# A nanobody against cystatin-A

The target, cystatin-A from Lates: MSGFSPEKLADENVQRICDQAKAEVEKTTSKTYEEFTAVKYKEQSGAGQTFIIKVRVDNWIHLSVYKNPSGKIMLNGVQQDKNKPDSIEPF

The starting nanobody: QVKLEESGGGSVQTGGSLRLTCAASGRTSSIGDVGWFRQAPGKEREFVSGIVWPSGITGYADSVKGRFTISRDNAKNTVDLQMNSLKPEDTAIYYCAAAKYIRLRYIEADFDYWGQGTQVTVSS

Computed backbone of the complex, before any changes:
Amino acid sequence: MSGFSPEKLADENVQRICDQAKAEVEKTTSKTYEEFTAVKYKEQSGAGQTFIIKVRVDNWIHLSVYKNPSGKIMLNGVQQDKNKPDSIEPF
Amino acid sequence: QVKLEESGGGSVQTGGSLRLTCAASGRTSSIGDVGWFRQAPGKEREFVSGIVWPSGITGYADSVKGRFTISRDNAKNTVDLQMNSLKPEDTAIYYCAAAKYIRLRYIEADFDYWGQGTQVTVSS
Repeated sequence: MSGFSPEKLADENVQRICDQAKAEVEKTTSKTYEEFTAVKYKEQSGAGQTFIIKVRVDNWIHLSVYKNPSGKIMLNGVQQDKNKPDSIEPF
Repeated sequence: QVKLEESGGGSVQTGGSLRLTCAASGRTSSIGDVGWFRQAPGKEREFVSGIVWPSGITGYADSVKGRFTISRDNAKNTVDLQMNSLKPEDTAIYYCAAAKYIRLRYIEADFDYWGQGTQVTVSS
């Protein structure tokens, strides 16, 4: 369908991607996050990689992050006010 | 749910100004992007201007840059579109739209809530 993987448990690499995106997420949402922990994700490979990441903050957010072939991280969007059981949907 | 109501439309001569207001009510804390779209007679609806509700980051279609200014008022839960130097090609129904999520792009399919539209007519 979308070409995205099944949901996977986040690992050190995905947490690193989240950490690189954190400042832009905070700017975009006008929030400062004390906790910013990747828990699960889906990924799609193409020219670069797109990650849809479930992140624990005060509650839950989902991030859409693109990593280009040179390794640069770009934030595509943020879904705020998610719940723990919400499935990860590409966006 | 979020309800959007536009106001401020009307008729003006070329070179004039109008200010449109979009009032949001309901669960406004969950709004991500807010955008203005317009539809001229016989044309498809097109993006005009947008603003990220939590941060105030703005975007504009090339055709309106330098002439239109989008802003938000947190106290009133409104988004305004100040339209200056109006031209006949700006004649359209203007719609306010809101998305549940921040998408950092302004395509019609991403918007979940729409107002009824307000007519803007610019005479030569």

The site spans the end of a target helix around Thr28 and Thr29, a strand from Leu75 to Gln79, and nearby loop residues such as Phe91. The nanobody's CDR2 loop meets the helix end, while CDR3 lies along the strand. Residues are numbered sequentially along each chain, without an antibody numbering scheme. All structures and binding changes described here are computed predictions, not experimental observations.

## The CDR2 and CDR1 loops

Binder Pro54 rests on target Thr29 and makes a backbone hydrogen bond to Ser30, while binder Ile57 only grazes Thr28. What do P54V and I57V do together?

The pair is predicted to strengthen binding, and this mutant becomes the best design so far. Val54 keeps the Thr29 contact but loses the hydrogen bond, and Val57 settles against target Lys27. In CDR3, Ile102 now packs against target Val78, Leu104 forms a backbone hydrogen bond with target Asn76, and Arg105 leans on that same asparagine. The reshaped CDR2 may let CDR3 seat more closely, though neither swap can be credited alone.

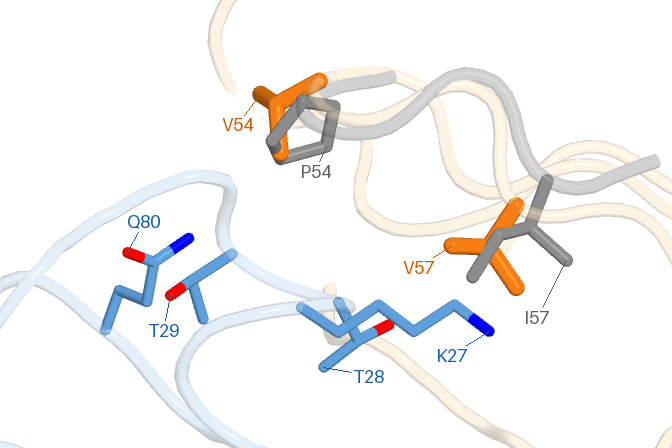
P54V and I57V beside target Lys27, Thr28, Thr29 and Gln80, with old side chains in gray, new ones in orange and target residues in blue. Here and below, any dashes link polar atoms that lie close in one sampled model; the text follows the consensus of the predictions, so the two can differ.

Binder Val34, in CDR1, has no lasting contact with the target. What follows from V34M?

The swap is computed to be favorable and is carried forward. Met34 makes no steady contact either, so the interface does not explain the gain. The longer side chain might improve packing beneath the binding loops.

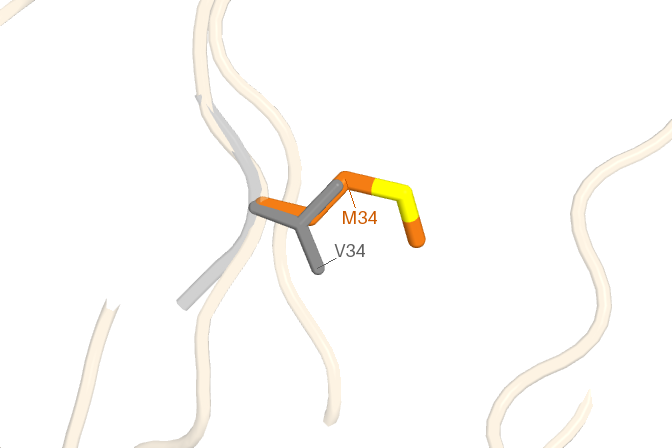
V34M, with no target residue near enough to be drawn.

## Target Asn76 and the helix end

Binder Arg105 lies against target Asn76. How does R105Q compare with the best design so far?

It is predicted to weaken binding greatly and is dropped. Gln105 still touches Asn76 and even adds a hydrogen bond, so the contacts do not account for the loss. Arginine's charge or reach may matter in some less direct way.

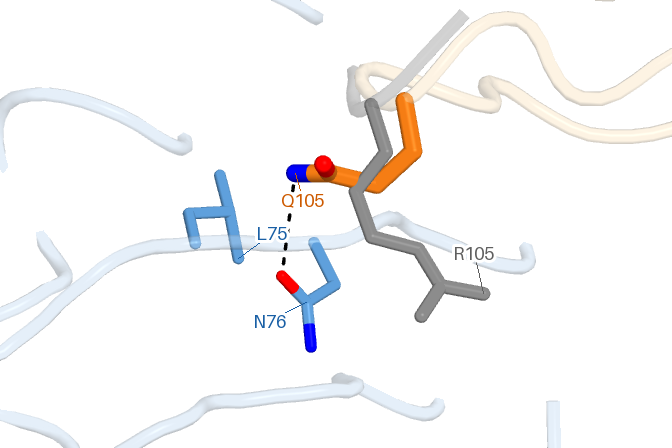
R105Q next to target Leu75 and Asn76.

Binder Ser55 sits against target Thr28 and hydrogen-bonds to its backbone. What is the effect of S55G?

This swap is computed to be strongly unfavorable. The mutant has no reliable pose, so its contacts cannot be read. Glycine removes the hydroxyl and adds flexibility, either of which could unsettle CDR2 in this design.

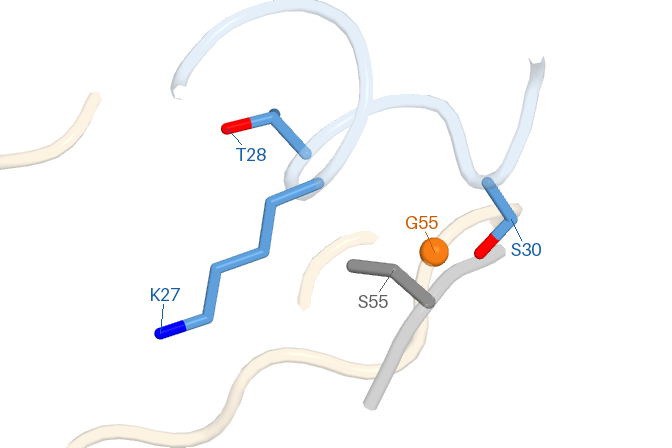
S55G beside target Lys27, Thr28 and Ser30.

What if R105Y puts an aromatic ring where binder Arg105 meets target Asn76?

Predicted binding weakens sharply, and the complex becomes uncertain. Like glutamine, tyrosine can form hydrogen bonds but carries no positive charge, which hints that polarity alone is not enough here.

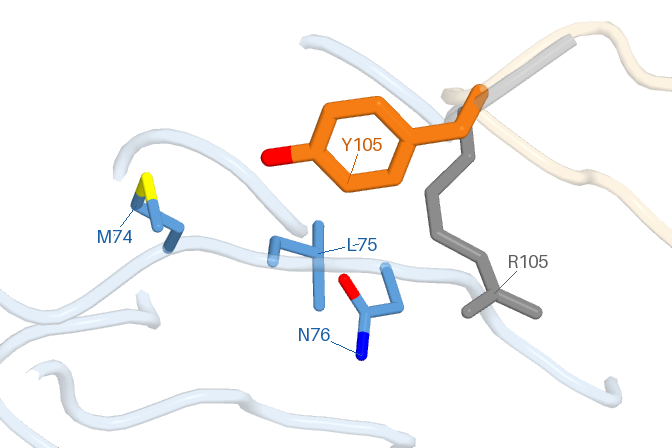
R105Y near target Met74, Leu75 and Asn76.

## CDR3 and its neighbors at the interface

Binder Arg103 touches target Phe91. Binder Leu104 packs against target Leu75 and Asn76, sharing a backbone hydrogen bond with the latter. How do R103K and L104F fare together?

The combination is computed to be highly unfavorable, and no dependable pose emerges. Lysine keeps the charge, while phenylalanine adds bulk beside the strand. Crowding is plausible, but this mutant cannot separate the two swaps.

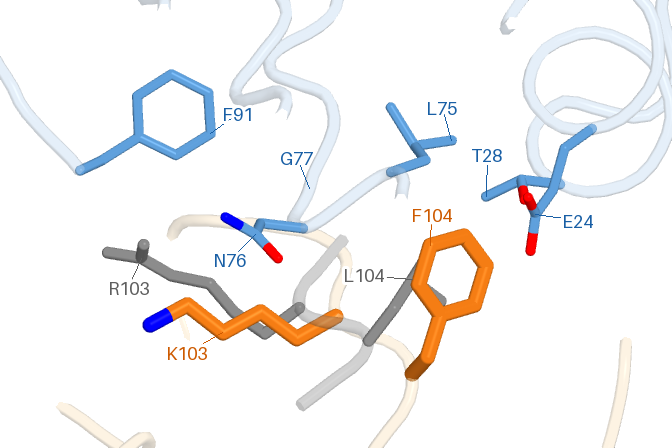
R103K and L104F among target Glu24, Thr28, Leu75, Asn76, Gly77 and Phe91.

Binder Ile102 contacts target Thr28, Thr29 and Val78, pairing its backbone with Val78, and binder Arg105 rests on target Asn76. What comes of I102L with R105E?

Together they are predicted to weaken binding severely, leaving the binder's placement in doubt. Leucine lacks the beta branching that favors an extended backbone, and glutamate reverses the charge at 105. Other replacements of Arg105 already do poorly, so I102L need not be to blame.

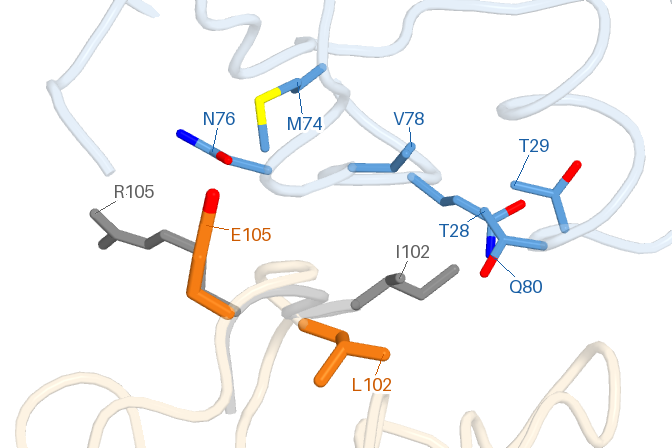
I102L and R105E laid onto the earlier design's pose, near target Thr28, Thr29, Asn76 and Val78.

What does R103N do to the design, given that binder Arg103 lies against target Phe91?

Predicted binding is essentially unchanged, and the best design so far stays in place. Asn103 gives up Phe91 and merely brushes target Asn76 and Gly77. Arginine's charge and its contact with the ring therefore seem to contribute little overall.

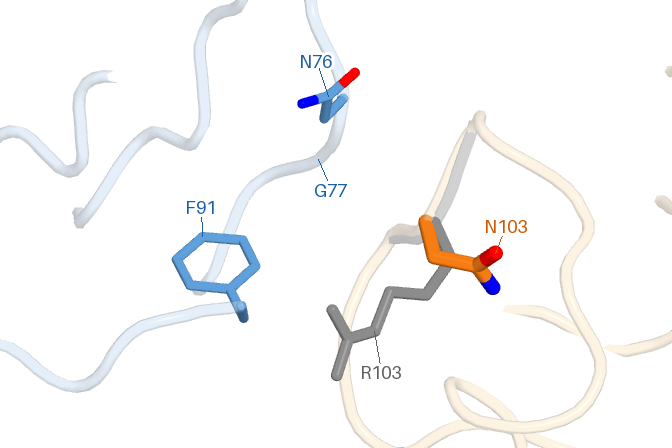
R103N with target Asn76, Gly77 and Phe91.

Binder Ser55 hydrogen-bonds to the backbone of target Thr28, and binder Arg103 touches target Phe91. What happens with S55T and R103Q?

The pair is computed to be very unfavorable, with no trustworthy pose. Threonine keeps a hydroxyl but adds a methyl group that may crowd the helix end. Since position 103 tolerates asparagine, S55T is the likelier cause, though it is not tested alone.

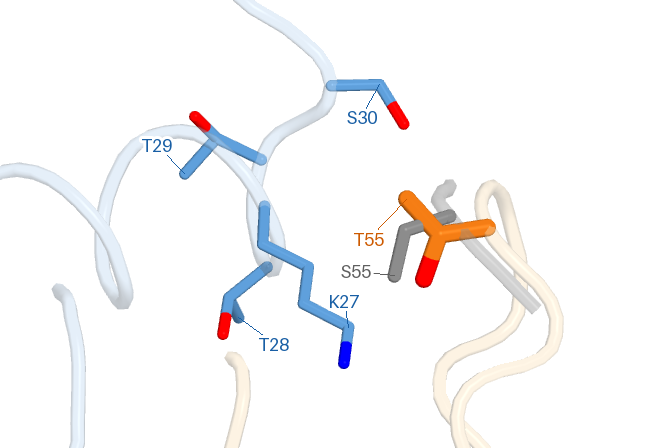
S55T beside target Lys27, Thr28, Thr29 and Ser30.

How does L104F behave by itself, replacing the binder leucine that lies along target Leu75 and Asn76?

It is predicted to weaken binding greatly, and the docking is again uncertain. This swap could thus account for the earlier loss without any help from R103K. A rigid ring may not fit where leucine does, disturbing the backbone pairing with Asn76.

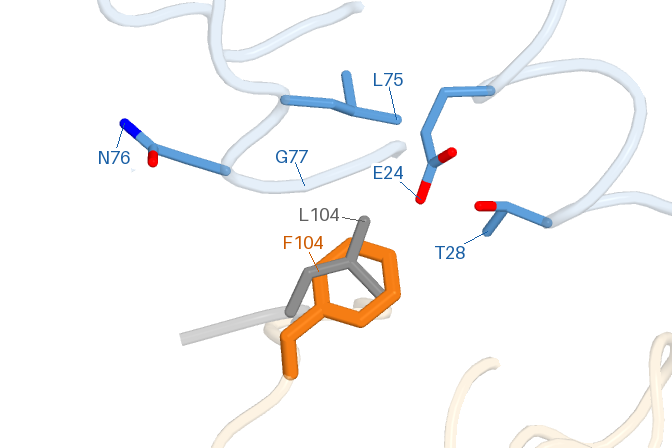
L104F among target Glu24, Thr28, Leu75, Asn76 and Gly77.

Binder Tyr101 rests on target Gln79. What is the result of Y101K?

The computed effect is strongly unfavorable, and the mutant cannot be placed with confidence. Lysine lacks the flat ring that covers Gln79, and its charge might also be unwelcome near target Lys82.

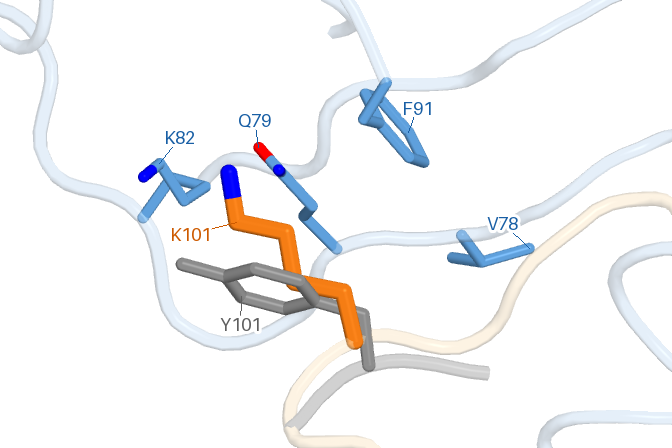
Y101K laid onto the earlier design's pose, with target Val78, Gln79, Lys82 and Phe91.

## Around target Lys27 and Thr28

Binder Val57 packs against target Lys27. What happens when V57I restores the starting residue?

A large weakening of binding is predicted, with no settled pose. Isoleucine is only one carbon larger, so the fit may be tight now that Val54 and Met34 are present. Valine at 57 appears to matter in this background, and it stays.

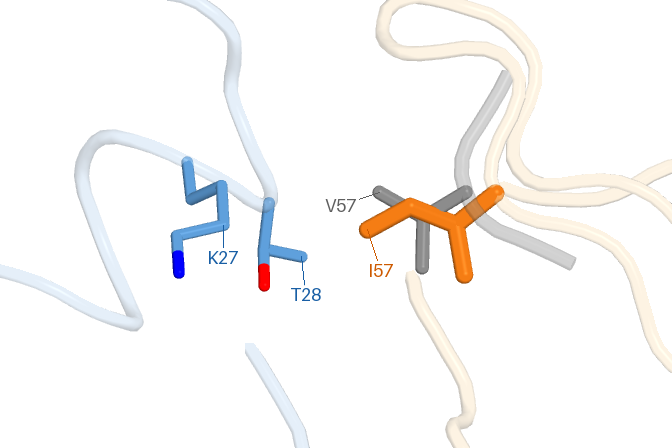
V57I next to target Lys27 and Thr28.

Binder Asp33 has no steady target contact, while binder Ser55 hydrogen-bonds to target Thr28. What do D33T and S55G do in combination?

They are computed to be about neutral and are not adopted. Thr33 makes no lasting contact, and Gly55 only skims target Lys27, Thr28 and Ser30. Binder Val57 and Leu104 both gain contact with Thr28, while Val54 loses Thr29. Because S55G alone is so costly, D33T appears to compensate, perhaps by letting the loops shift. The serine's value evidently depends on its surroundings.

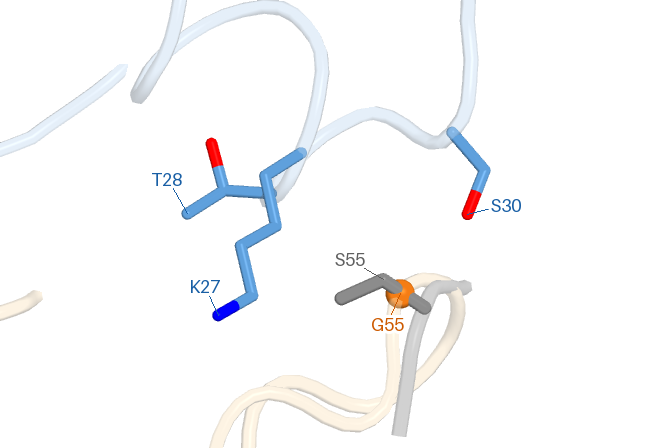
S55G in the double mutant, beside target Lys27, Thr28 and Ser30.

What if S55Q places a longer polar side chain where binder Ser55 meets the backbone of target Thr28?

The swap is predicted to weaken binding markedly, and the pose is unreliable. Glutamine can donate a hydrogen bond, but its amide probably reaches too far to use serine's partner.

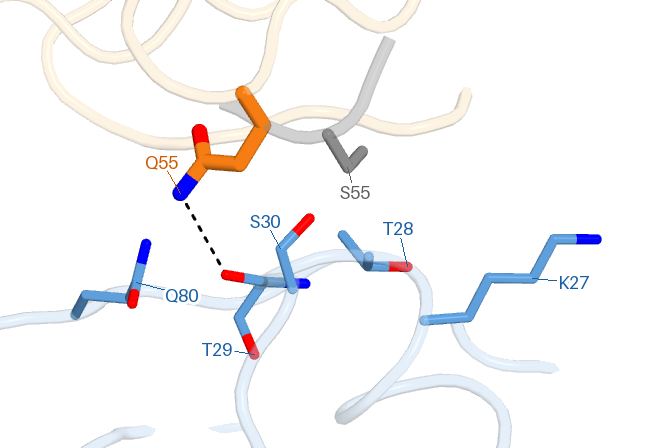
S55Q near target Lys27, Thr28, Thr29, Ser30 and Gln80.

## The target's strand, loops and helix

Binder Arg103 contacts target Phe91. How does R103Y turn out?

It is computed to be highly favorable, making this mutant the best design so far. Tyr103 packs against Phe91 and adds a hydrogen bond to target Gln79. Binder Tyr101 now also reaches target Lys82, and Leu104 reaches Thr28, although Ile102 loses Thr29. Tyrosine probably suits the spot by offering both a ring for Phe91 and a polar tip for Gln79, a combination that neither arginine nor asparagine achieves.

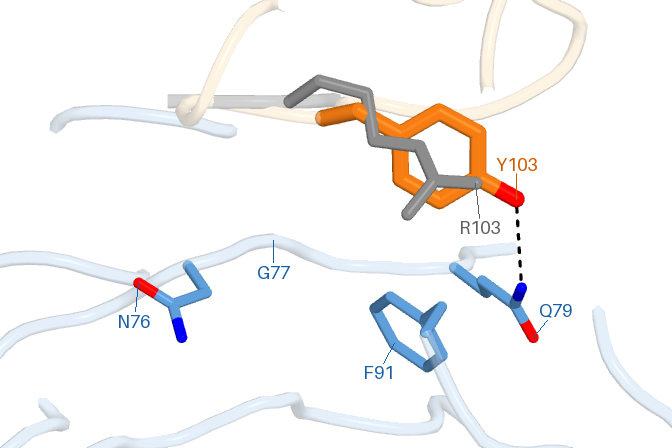
R103Y with target Asn76, Gly77, Gln79 and Phe91.

Binder Leu104 now touches target Thr28, Leu75 and Asn76, and keeps its backbone bond to Asn76. What does L104Q do?

Predicted binding falls steeply, and no convincing pose remains. Glutamine is close to leucine in size but puts an amide against largely nonpolar surfaces. Taken with L104F, this suggests that both shape and hydrophobicity count here.

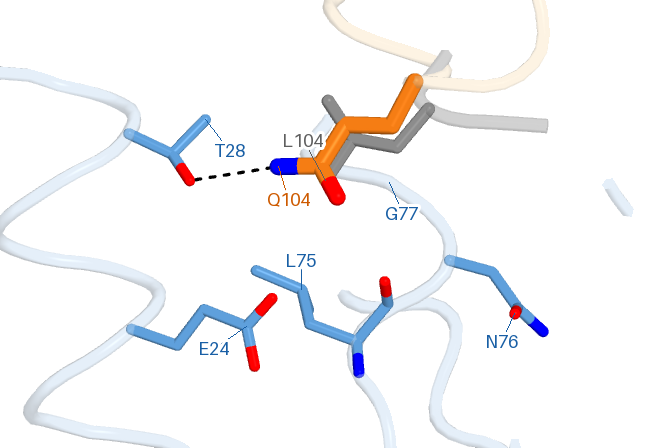
L104Q among target Glu24, Thr28, Leu75, Asn76 and Gly77.

Binder Ser55 still lies against target Thr28 and bonds to its backbone. What is the effect of S55Y?

The swap is computed to be very unfavorable, and the binder's position is uncertain. Tyrosine retains a hydroxyl but holds it beyond a bulky ring, probably too far out for this close approach to the helix.

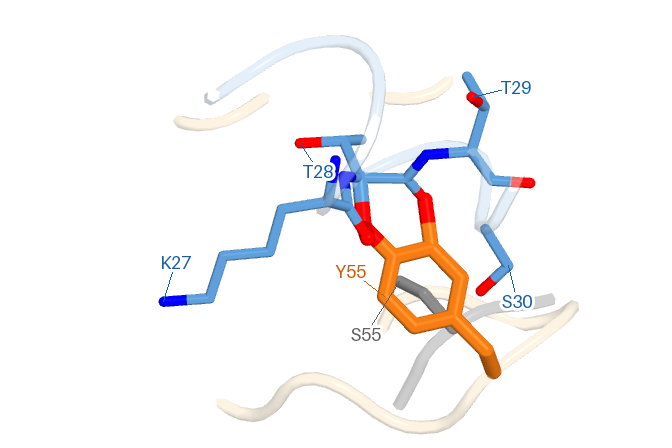
S55Y beside target Lys27, Thr28, Thr29 and Ser30.

And how does S55H fare in place of the same binder serine at target Thr28?

It is predicted to weaken binding greatly, also without a dependable pose. Histidine is smaller than tyrosine and can form hydrogen bonds, yet it too may need more room than the helix end allows.

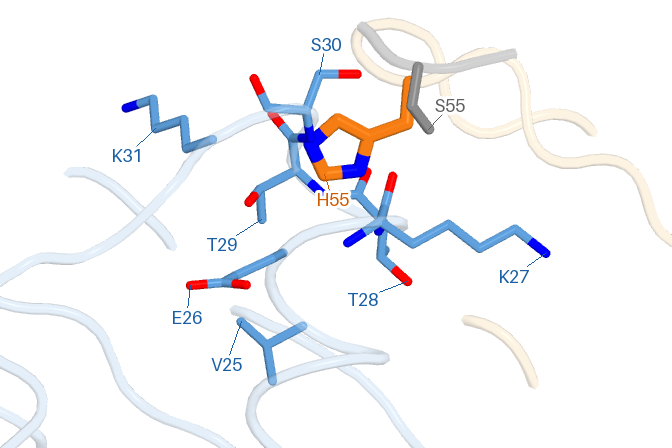
S55H laid onto the earlier design's pose, along target residues Val25 to Lys31.

Binder Tyr101 lies against target Gln79 and Lys82, and binder Arg105 against target Asn76. What follows from Y101L with R105E?

The pair is computed to be strongly unfavorable, and the modelled complex is doubtful. Leucine gives up the ring and glutamate reverses the charge. Each position has already proved sensitive by itself, so either swap could be responsible.

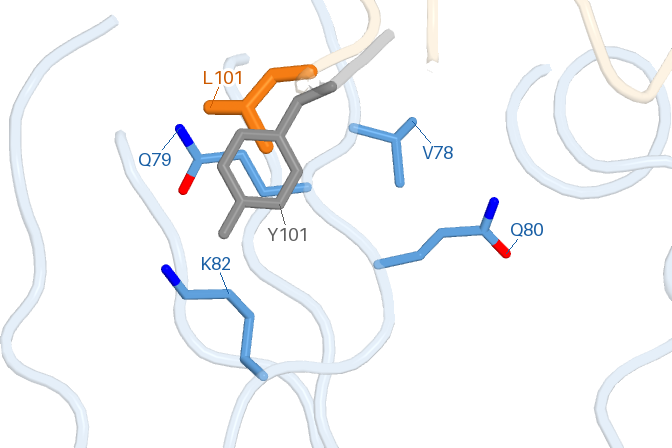
Y101L laid onto the earlier design's pose, near target Val78, Gln79, Gln80 and Lys82.

## What cystatin-A wants from a binder

The best design overall carries V34M, P54V, I57V and R103Y. It is predicted to bind much more strongly than the starting nanobody, and its interface is modelled with confidence.

Its sequence: QVKLEESGGGSVQTGGSLRLTCAASGRTSSIGDMGWFRQAPGKEREFVSGIVWVSGVTGYADSVKGRFTISRDNAKNTVDLQMNSLKPEDTAIYYCAAAKYIYLRYIEADFDYWGQGTQVTVSS

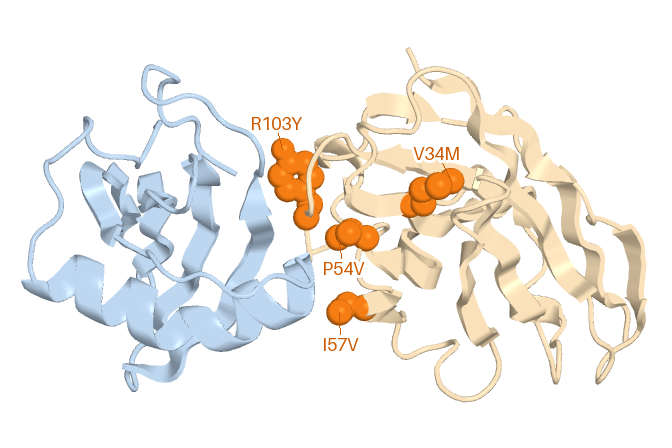
The whole final complex, with the target in pale blue, the binder in pale orange and side chains that differ from the start as orange spheres.

The predictions favor a CDR3 that pairs its backbone with the target strand, through binder Ile102 to target Val78 and binder Leu104 to target Asn76. Both are aliphatic residues that also touch target Thr28. Binder tyrosines are favored at 101, against target Gln79 and Lys82, and at 103, where the side chain meets target Phe91 and hydrogen-bonds to Gln79. Arginine is the best residue tried at 105, for reasons its contacts leave unclear.

At the helix end, the predictions favor compact binder side chains: valines at 52, 54 and 57 against target Thr28, Thr29 and Lys27 respectively, and serine at 55 for the Thr28 backbone. Methionine at binder position 34 seems to help indirectly.

They argue against larger residues at 55 or 57, glycine at 55 without a compensating swap, a ring or an amide at 104, lysine at 101, and replacing Arg105, even with a residue that gains a hydrogen bond.